# Questions at the Interface: A Minibinder Against Immunity Protein 50

Target, immunity protein 50 of a polymorphic toxin system from Actinomycetes: MRYVDLDATIGEITGVISPTGYLNRLPSFVEHLPDGARAFATDAEHYDFYGKRCVKDLTLEVVRFGEPNSGEIELRFRHNCWKHEEDLHIRYMGVSGFDVDAPGGPDWRNLADVILDEVLPNETGCTHEIAFRPGTLTVTCRDLTATWVEADCPEKPRPS

Starting design, a 90-residue minibinder: MYTIEELEKKLQEKAEEFLKKHSRYIEELSAFIEYDEERGEPVIRINQKRRKSPYSDRPDEEISKKFKLPDDYSEEAIEMLEEVLQFGFA

Where does the binder sit? It covers a mixed surface of the target. I10, I13 and V16 on strands form a greasy patch, with P19, T20 and F49 beside it. Y50 stands near the middle, next to W82 and K83, and E12 and D48 add negative charge. The binder's helix 1 (F18, H22, R24, Y25) lies around Y50. Its long loop (residues 51 to 58) reaches N80, C81, W82 and P154. Strand 3 (K65, F67, K68) runs by E12 and I13, and helix 2 (E83, V84, Q86, F87) covers the greasy patch and its edge.

How is each change judged? Everything here is computed, not measured: the complexes are modelled, and predicted binding is read from how well those models score at the interface. Each design is compared with the working design, the best so far.

## F87I

What happens when F87, on helix 2, becomes isoleucine? Predicted binding is reduced, and by a large margin, so the working design stays as it is. F87 rests against the target's P19 and F49; I87 leaves both and touches I10 instead. Isoleucine is greasy too, but smaller and not aromatic, which may be why it cannot replace the ring here.

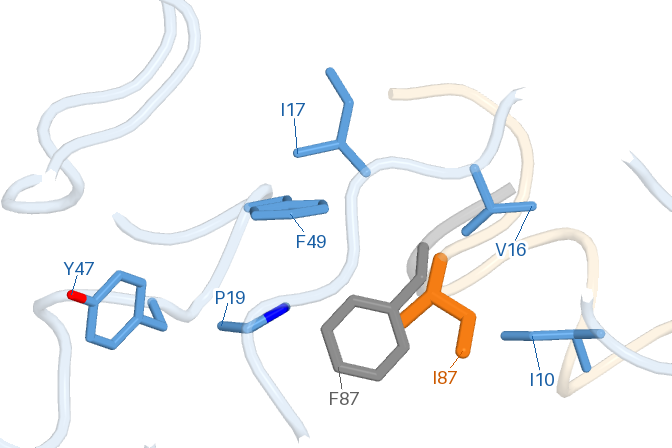
Close-up of F87I, with the old side chain gray, the new one orange and target residues, including I10, P19 and F49, blue. Each close-up shows one of several predicted models, with close polar atoms joined by dashes; the text follows the consensus of the predictions, so the two can differ.

## Y73P

Does it matter if Y73, in a loop, becomes proline? Predicted binding is unchanged, and the mutation is not kept. Neither residue has a steady contact with the target, which probably explains the flat result. Elsewhere, R24 loses a hydrogen bond to the backbone of W82 and Y25 gains one to D57.

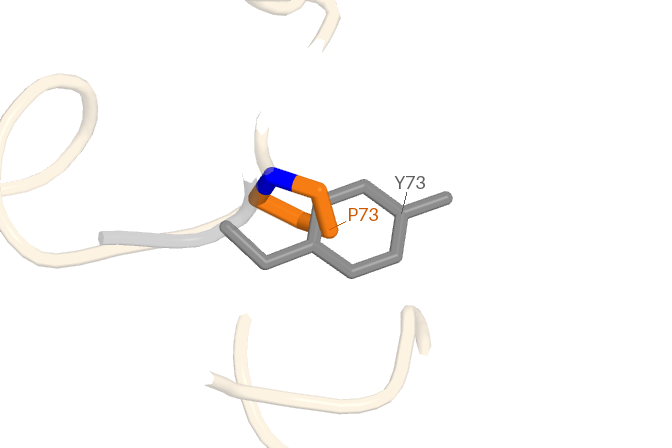
Close-up of Y73P, where no target residue is close enough to be drawn.

## Y25I/P54H/P59K

What do three mutations do together: Y25I on helix 1, and P54H and P59K in the long loop? Predicted affinity is about the same, so none is carried forward. I25 keeps its place against Y50 and trades K83 for W82. H54 loses P54's contacts with C81 and E155, while position 59 touches nothing before or after. The pose also shifts, and R24 gives up its salt bridge with E85. Gains and losses may cancel, but the contacts cannot say which mutation does what.

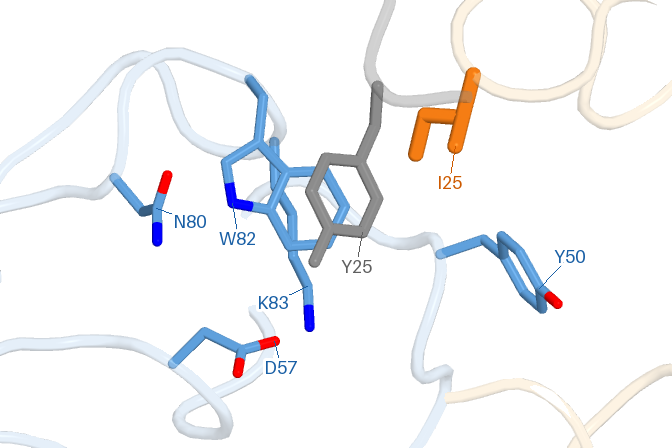
Close-up of Y25I, with target residues Y50, D57, N80, W82 and K83.

## K65L/E83M/Q86W

Can larger or greasier side chains help at K65 on strand 3 and at E83 and Q86 on helix 2? This is expected to be a weaker binder, and the working design stands. L65 still meets I13 and M83 still meets I10. The clearest change is at 86, where glutamine's hydrogen bond to D48 gives way to tryptophan lying against Y50. Losing that polar partner may contribute, though the three mutations are not separated.

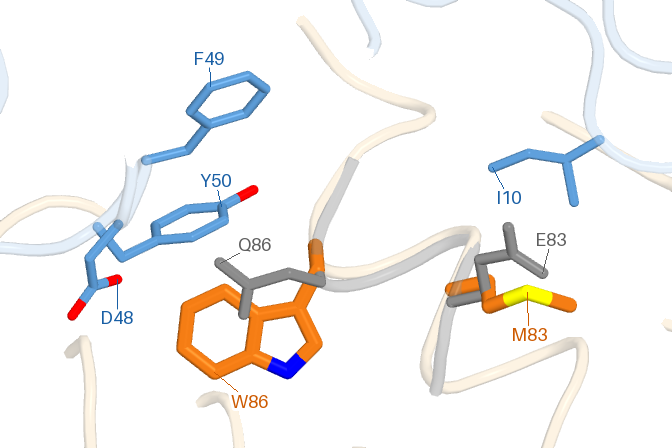
Close-up of Q86W and E83M, with target residues I10, D48, F49 and Y50.

## V84Y

Is there room for a tyrosine at V84, in the middle of helix 2? The mutation is predicted to diminish binding and is dropped. Y84 still covers I10 and I13 and even adds a hydrogen bond to the backbone of E12. But F87 loses both P19 and F49, and Q86 loses D48. The likely reason is size: a bulkier residue here seems to cost its neighbors their contacts.

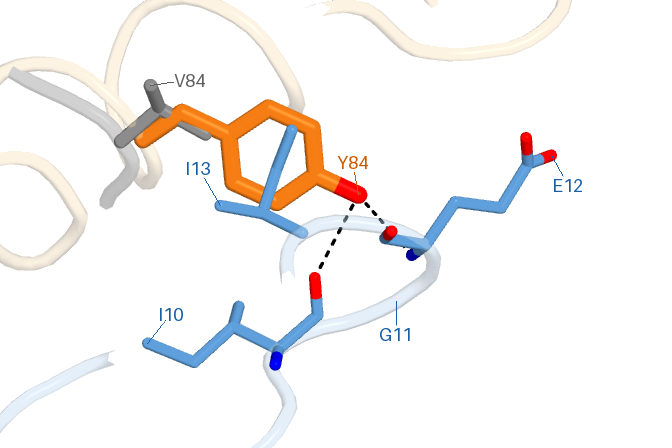
Close-up of V84Y, with target residues I10, G11, E12 and I13.

## K68R

Does arginine do better than lysine at position 68 on strand 3? Predicted binding is unchanged, and K68 stays. The contact here is a hydrogen bond from the binder's own backbone to E12, and it survives. Since both side chains are positively charged, little difference would be expected.

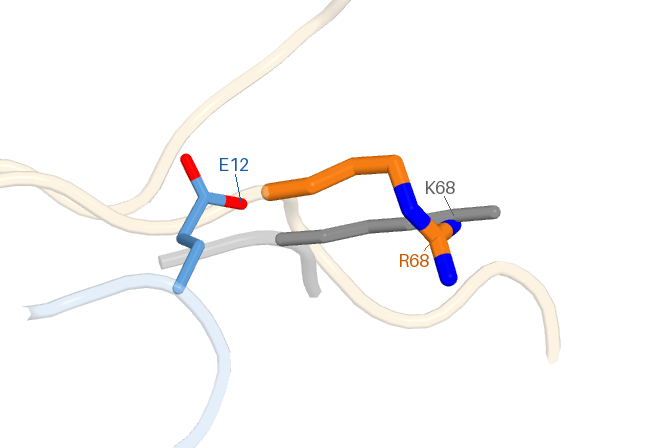
Close-up of K68R, with target residue E12.

## K66Y

What if K66, also on strand 3, becomes tyrosine? Predicted affinity holds level, and the mutation is not adopted. Lysine and tyrosine alike only graze E12 and I13, so the position seems too far out for its chemistry to count for much.

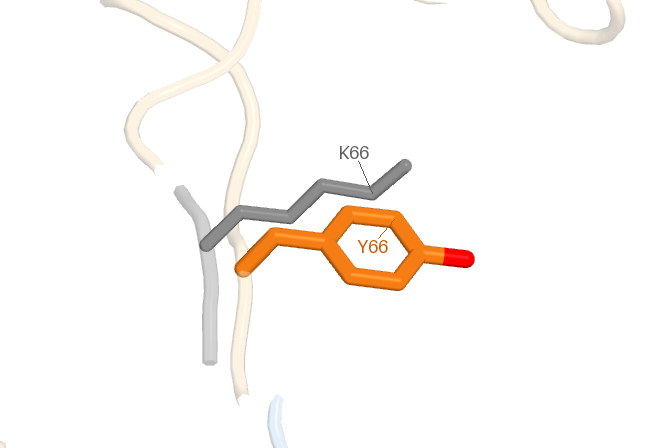
Close-up of K66Y, where no target residue is close enough to be drawn.

## Q86K

How does lysine fare at position 86 on helix 2? It is predicted to boost binding, and Q86K joins the working design. The contacts do not readily explain this. Q86 had a hydrogen bond to D48, whereas K86 makes only light contact with F49 and Y50. Elsewhere R24 now lies on W82 and bonds to the backbone of C81, but K52 and S53 lose contacts.

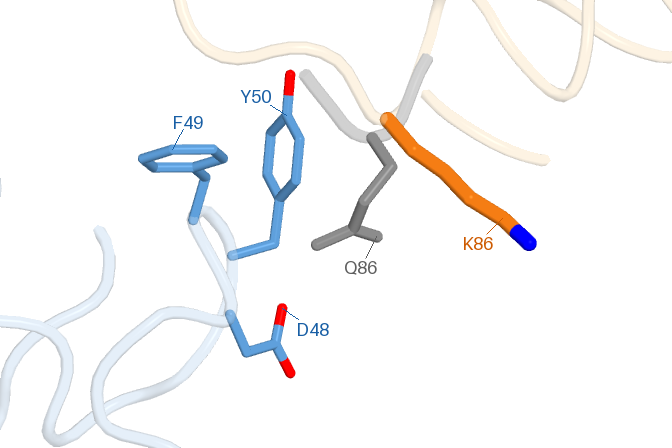
Close-up of Q86K, with target residues D48, F49 and Y50.

## Y55V

Does the long loop need the tyrosine at position 55? With Y55V, predicted binding is unchanged, and Y55 is retained. Valine gives up the hydrogen bond to R78 but still rests on C81 and P154, and it adds N80. Those shared greasy contacts may be enough to hold the level.

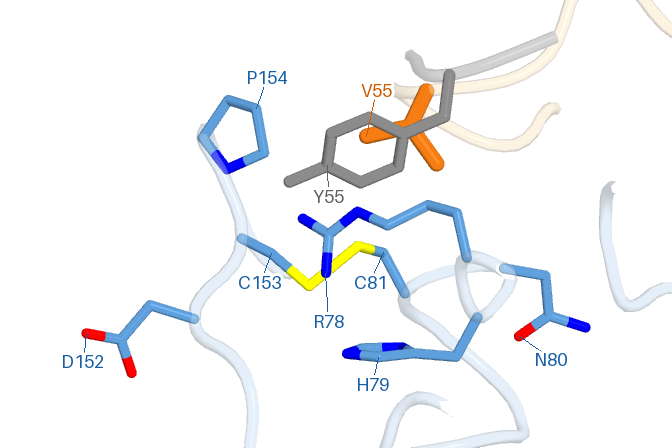
Close-up of Y55V, with target residues R78, H79, N80, C81, D152, C153 and P154.

## M80E/F87Y/G88A

What follows from changing M80 and F87 on helix 2 together with G88 in the loop just after it? The design is expected to be a weaker binder, and all three mutations are set aside. E80 newly grazes I10 and G11. F87 had been sitting on I10, I13 and V16, while Y87 sits on P19 and F49. G88's backbone-to-backbone hydrogen bond with I17 disappears in A88. That loss is a plausible cause, but this design cannot isolate it.

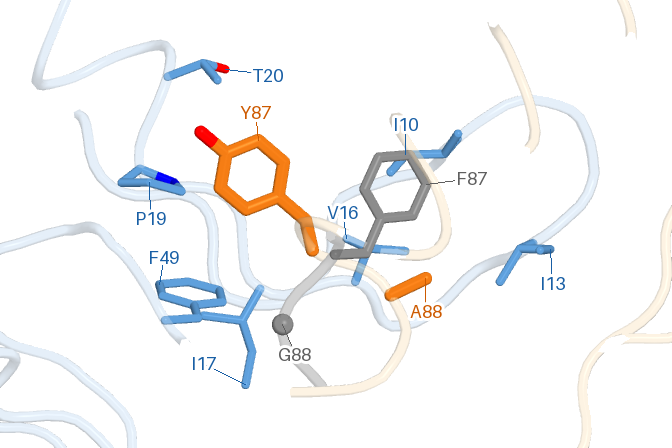
Close-up of F87Y and G88A, with target residues including I10, I13, V16, I17, P19 and F49.

## G88A

And G88A by itself? Predicted affinity is lower here too, so the glycine remains. The backbone bond to I17 is lost again, and A88 only brushes I10, I13 and V16. Even one added methyl group seems unwelcome at this spot. R24 also loses its contacts with C81 and W82.

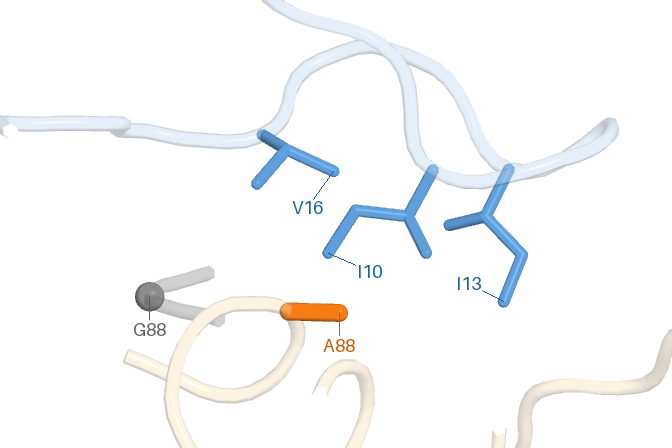
Close-up of G88A, the old binder laid onto the new pose, with target residues I10, I13 and V16.

## R39M/K52R/L85V

Can R39 and K52, both in loops, and L85 on helix 2 all change at once? Predicted binding comes out level, and the working design is kept. M39 loses the salt bridge with E12. R52 gains a backbone hydrogen bond to W82, and V85 keeps its own backbone bond to Y50. Q48 and R50 also pick up hydrogen bonds to Y50, so new polar contacts may offset the lost salt bridge.

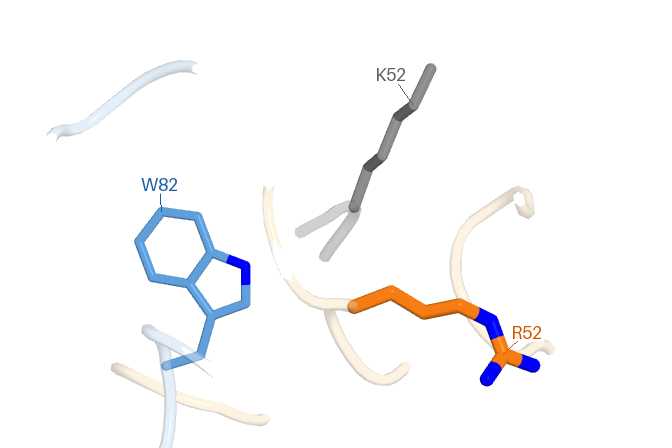
Close-up of K52R, with target residue W82.

## P54G/K65S/V84A

What if three contact residues are trimmed: P54 in the long loop, K65 on strand 3 and V84 on helix 2? This is predicted to diminish binding, and nothing is carried forward. G54 loses C81 and W82. S65 loses both I13 and a hydrogen bond to the backbone of T14. A84 touches I10 and I13 only lightly. Smaller side chains leave less surface to bury, a likely shared cause, though the pose shifts and no single mutation can be blamed.

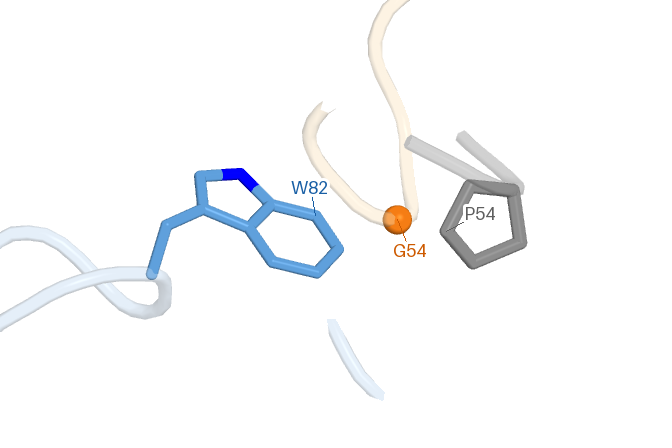
Close-up of P54G, the old binder laid onto the new pose, with target residue W82.

## Y25I/P54H/F87Y

How do Y25I on helix 1, P54H in the long loop and F87Y on helix 2 perform together? Predicted binding is improved, and all three enter the working design beside K86. I25 keeps Y50, W82 and K83 but drops a hydrogen bond to D57. H54 gives up C81 and W82 for a slight touch on P157. Y87 keeps an aromatic ring at the site and lies on P19 and F49. With the pose shifted and R24 now bonded to the backbones of Y50 and K83, the gain belongs to the set, not to any one mutation.

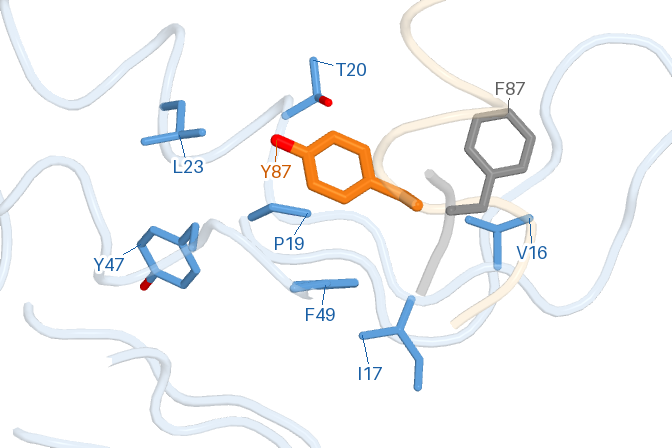
Close-up of F87Y, with target residues V16, I17, P19, T20, L23, Y47 and F49.

## E83Q

Does the negative charge of E83, on helix 2, matter? With E83Q, predicted affinity is unchanged, and E83 stays. Glutamine is close in size and still polar. It keeps the contact with I10 and the hydrogen bond to T20, which suggests that the charge itself adds little.

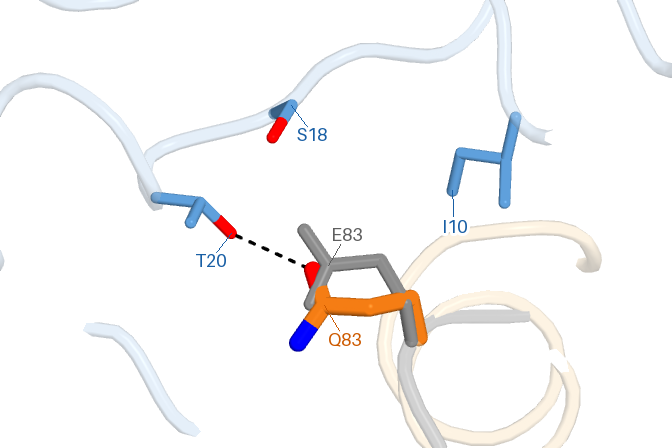
Close-up of E83Q, with target residues I10, S18 and T20.

## F67K

Can F67, on strand 3, be swapped for lysine? Predicted binding is reduced by a large margin, and the phenylalanine is kept. F67 only lightly touches E12 and I13, while K67 sits against G11, and neighboring K68 loses its backbone hydrogen bond to E12. Replacing a greasy ring with a charged chain probably disturbs this edge, although the direct contacts look too modest to account for the whole drop.

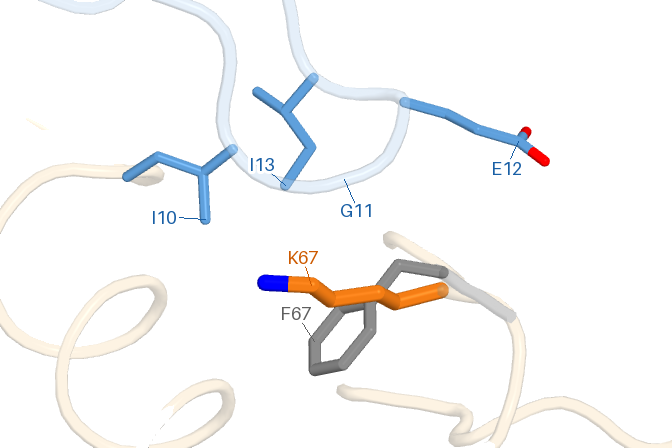
Close-up of F67K, with target residues I10, G11, E12 and I13.

## I25Q/Q48M/K86W

What becomes of the working design with I25Q on helix 1, Q48M on strand 2 and K86W on helix 2? It is expected to be a much weaker binder, and the working design holds. Q25 keeps Y50, with a hydrogen bond to its backbone, but loses W82 and K83. M48 loses a hydrogen bond to Y50, and W86 lies against D48 and Y50. Polar glutamine suits the greasy side of this spot less well, a possible factor among three that are not separated.

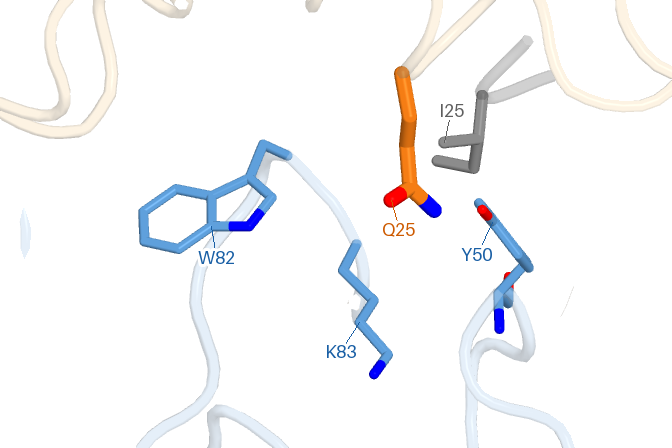
Close-up of I25Q, with target residues Y50, W82 and K83.

## The design that results

Which design comes out on top? It is the starting design plus Y25I, P54H, Q86K and F87Y, and its predicted binding is far better than the start's.

Final design: MYTIEELEKKLQEKAEEFLKKHSRIIEELSAFIEYDEERGEPVIRINQKRRKSHYSDRPDEEISKKFKLPDDYSEEAIEMLEEVLKYGFA

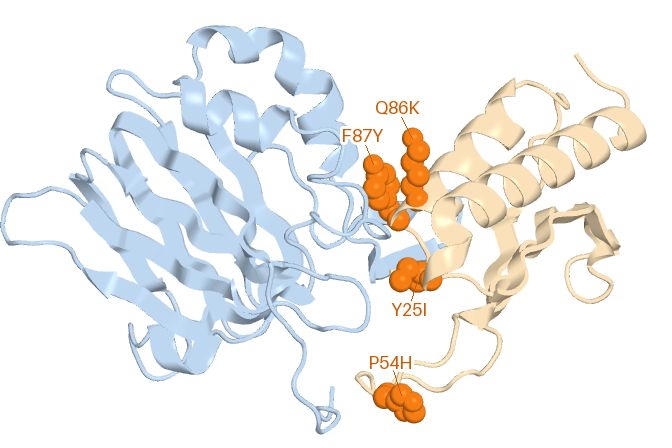
The whole final complex, target pale blue and binder pale orange, with side chains that differ from the start as orange spheres.

## What this target wants from a binder

Which positions carry the interface? The predictions favor an aromatic ring at 87, over P19 and F49. Isoleucine there is costly, while tyrosine appears in both a better and a worse set, the worse one also carrying the harmful G88A. They favor valine at 84, against I10 and I13: tyrosine is worse, and alanine falls within a weaker set. Phenylalanine at 67 and glycine at 88 are best left alone.

What suits the area around Y50? Isoleucine at 25 is tolerated or part of a gain, and glutamine there appears only in a much weaker set. Lysine at 86 is favored over glutamine, for reasons the contacts leave open. Tryptophan at 86 occurs in two weaker sets, never tested singly.

Where is there freedom? Positions 55, 66, 68, 73 and 83 each accept the one single mutation tried. Lysine at 65 looks worth keeping, since leucine and serine both sit in weaker sets, but that remains unproven.

What should be avoided? Above all, the predictions disfavor losing the ring at 87, putting charge at 67, adding bulk at 84 or 88, and trimming several contact residues at once.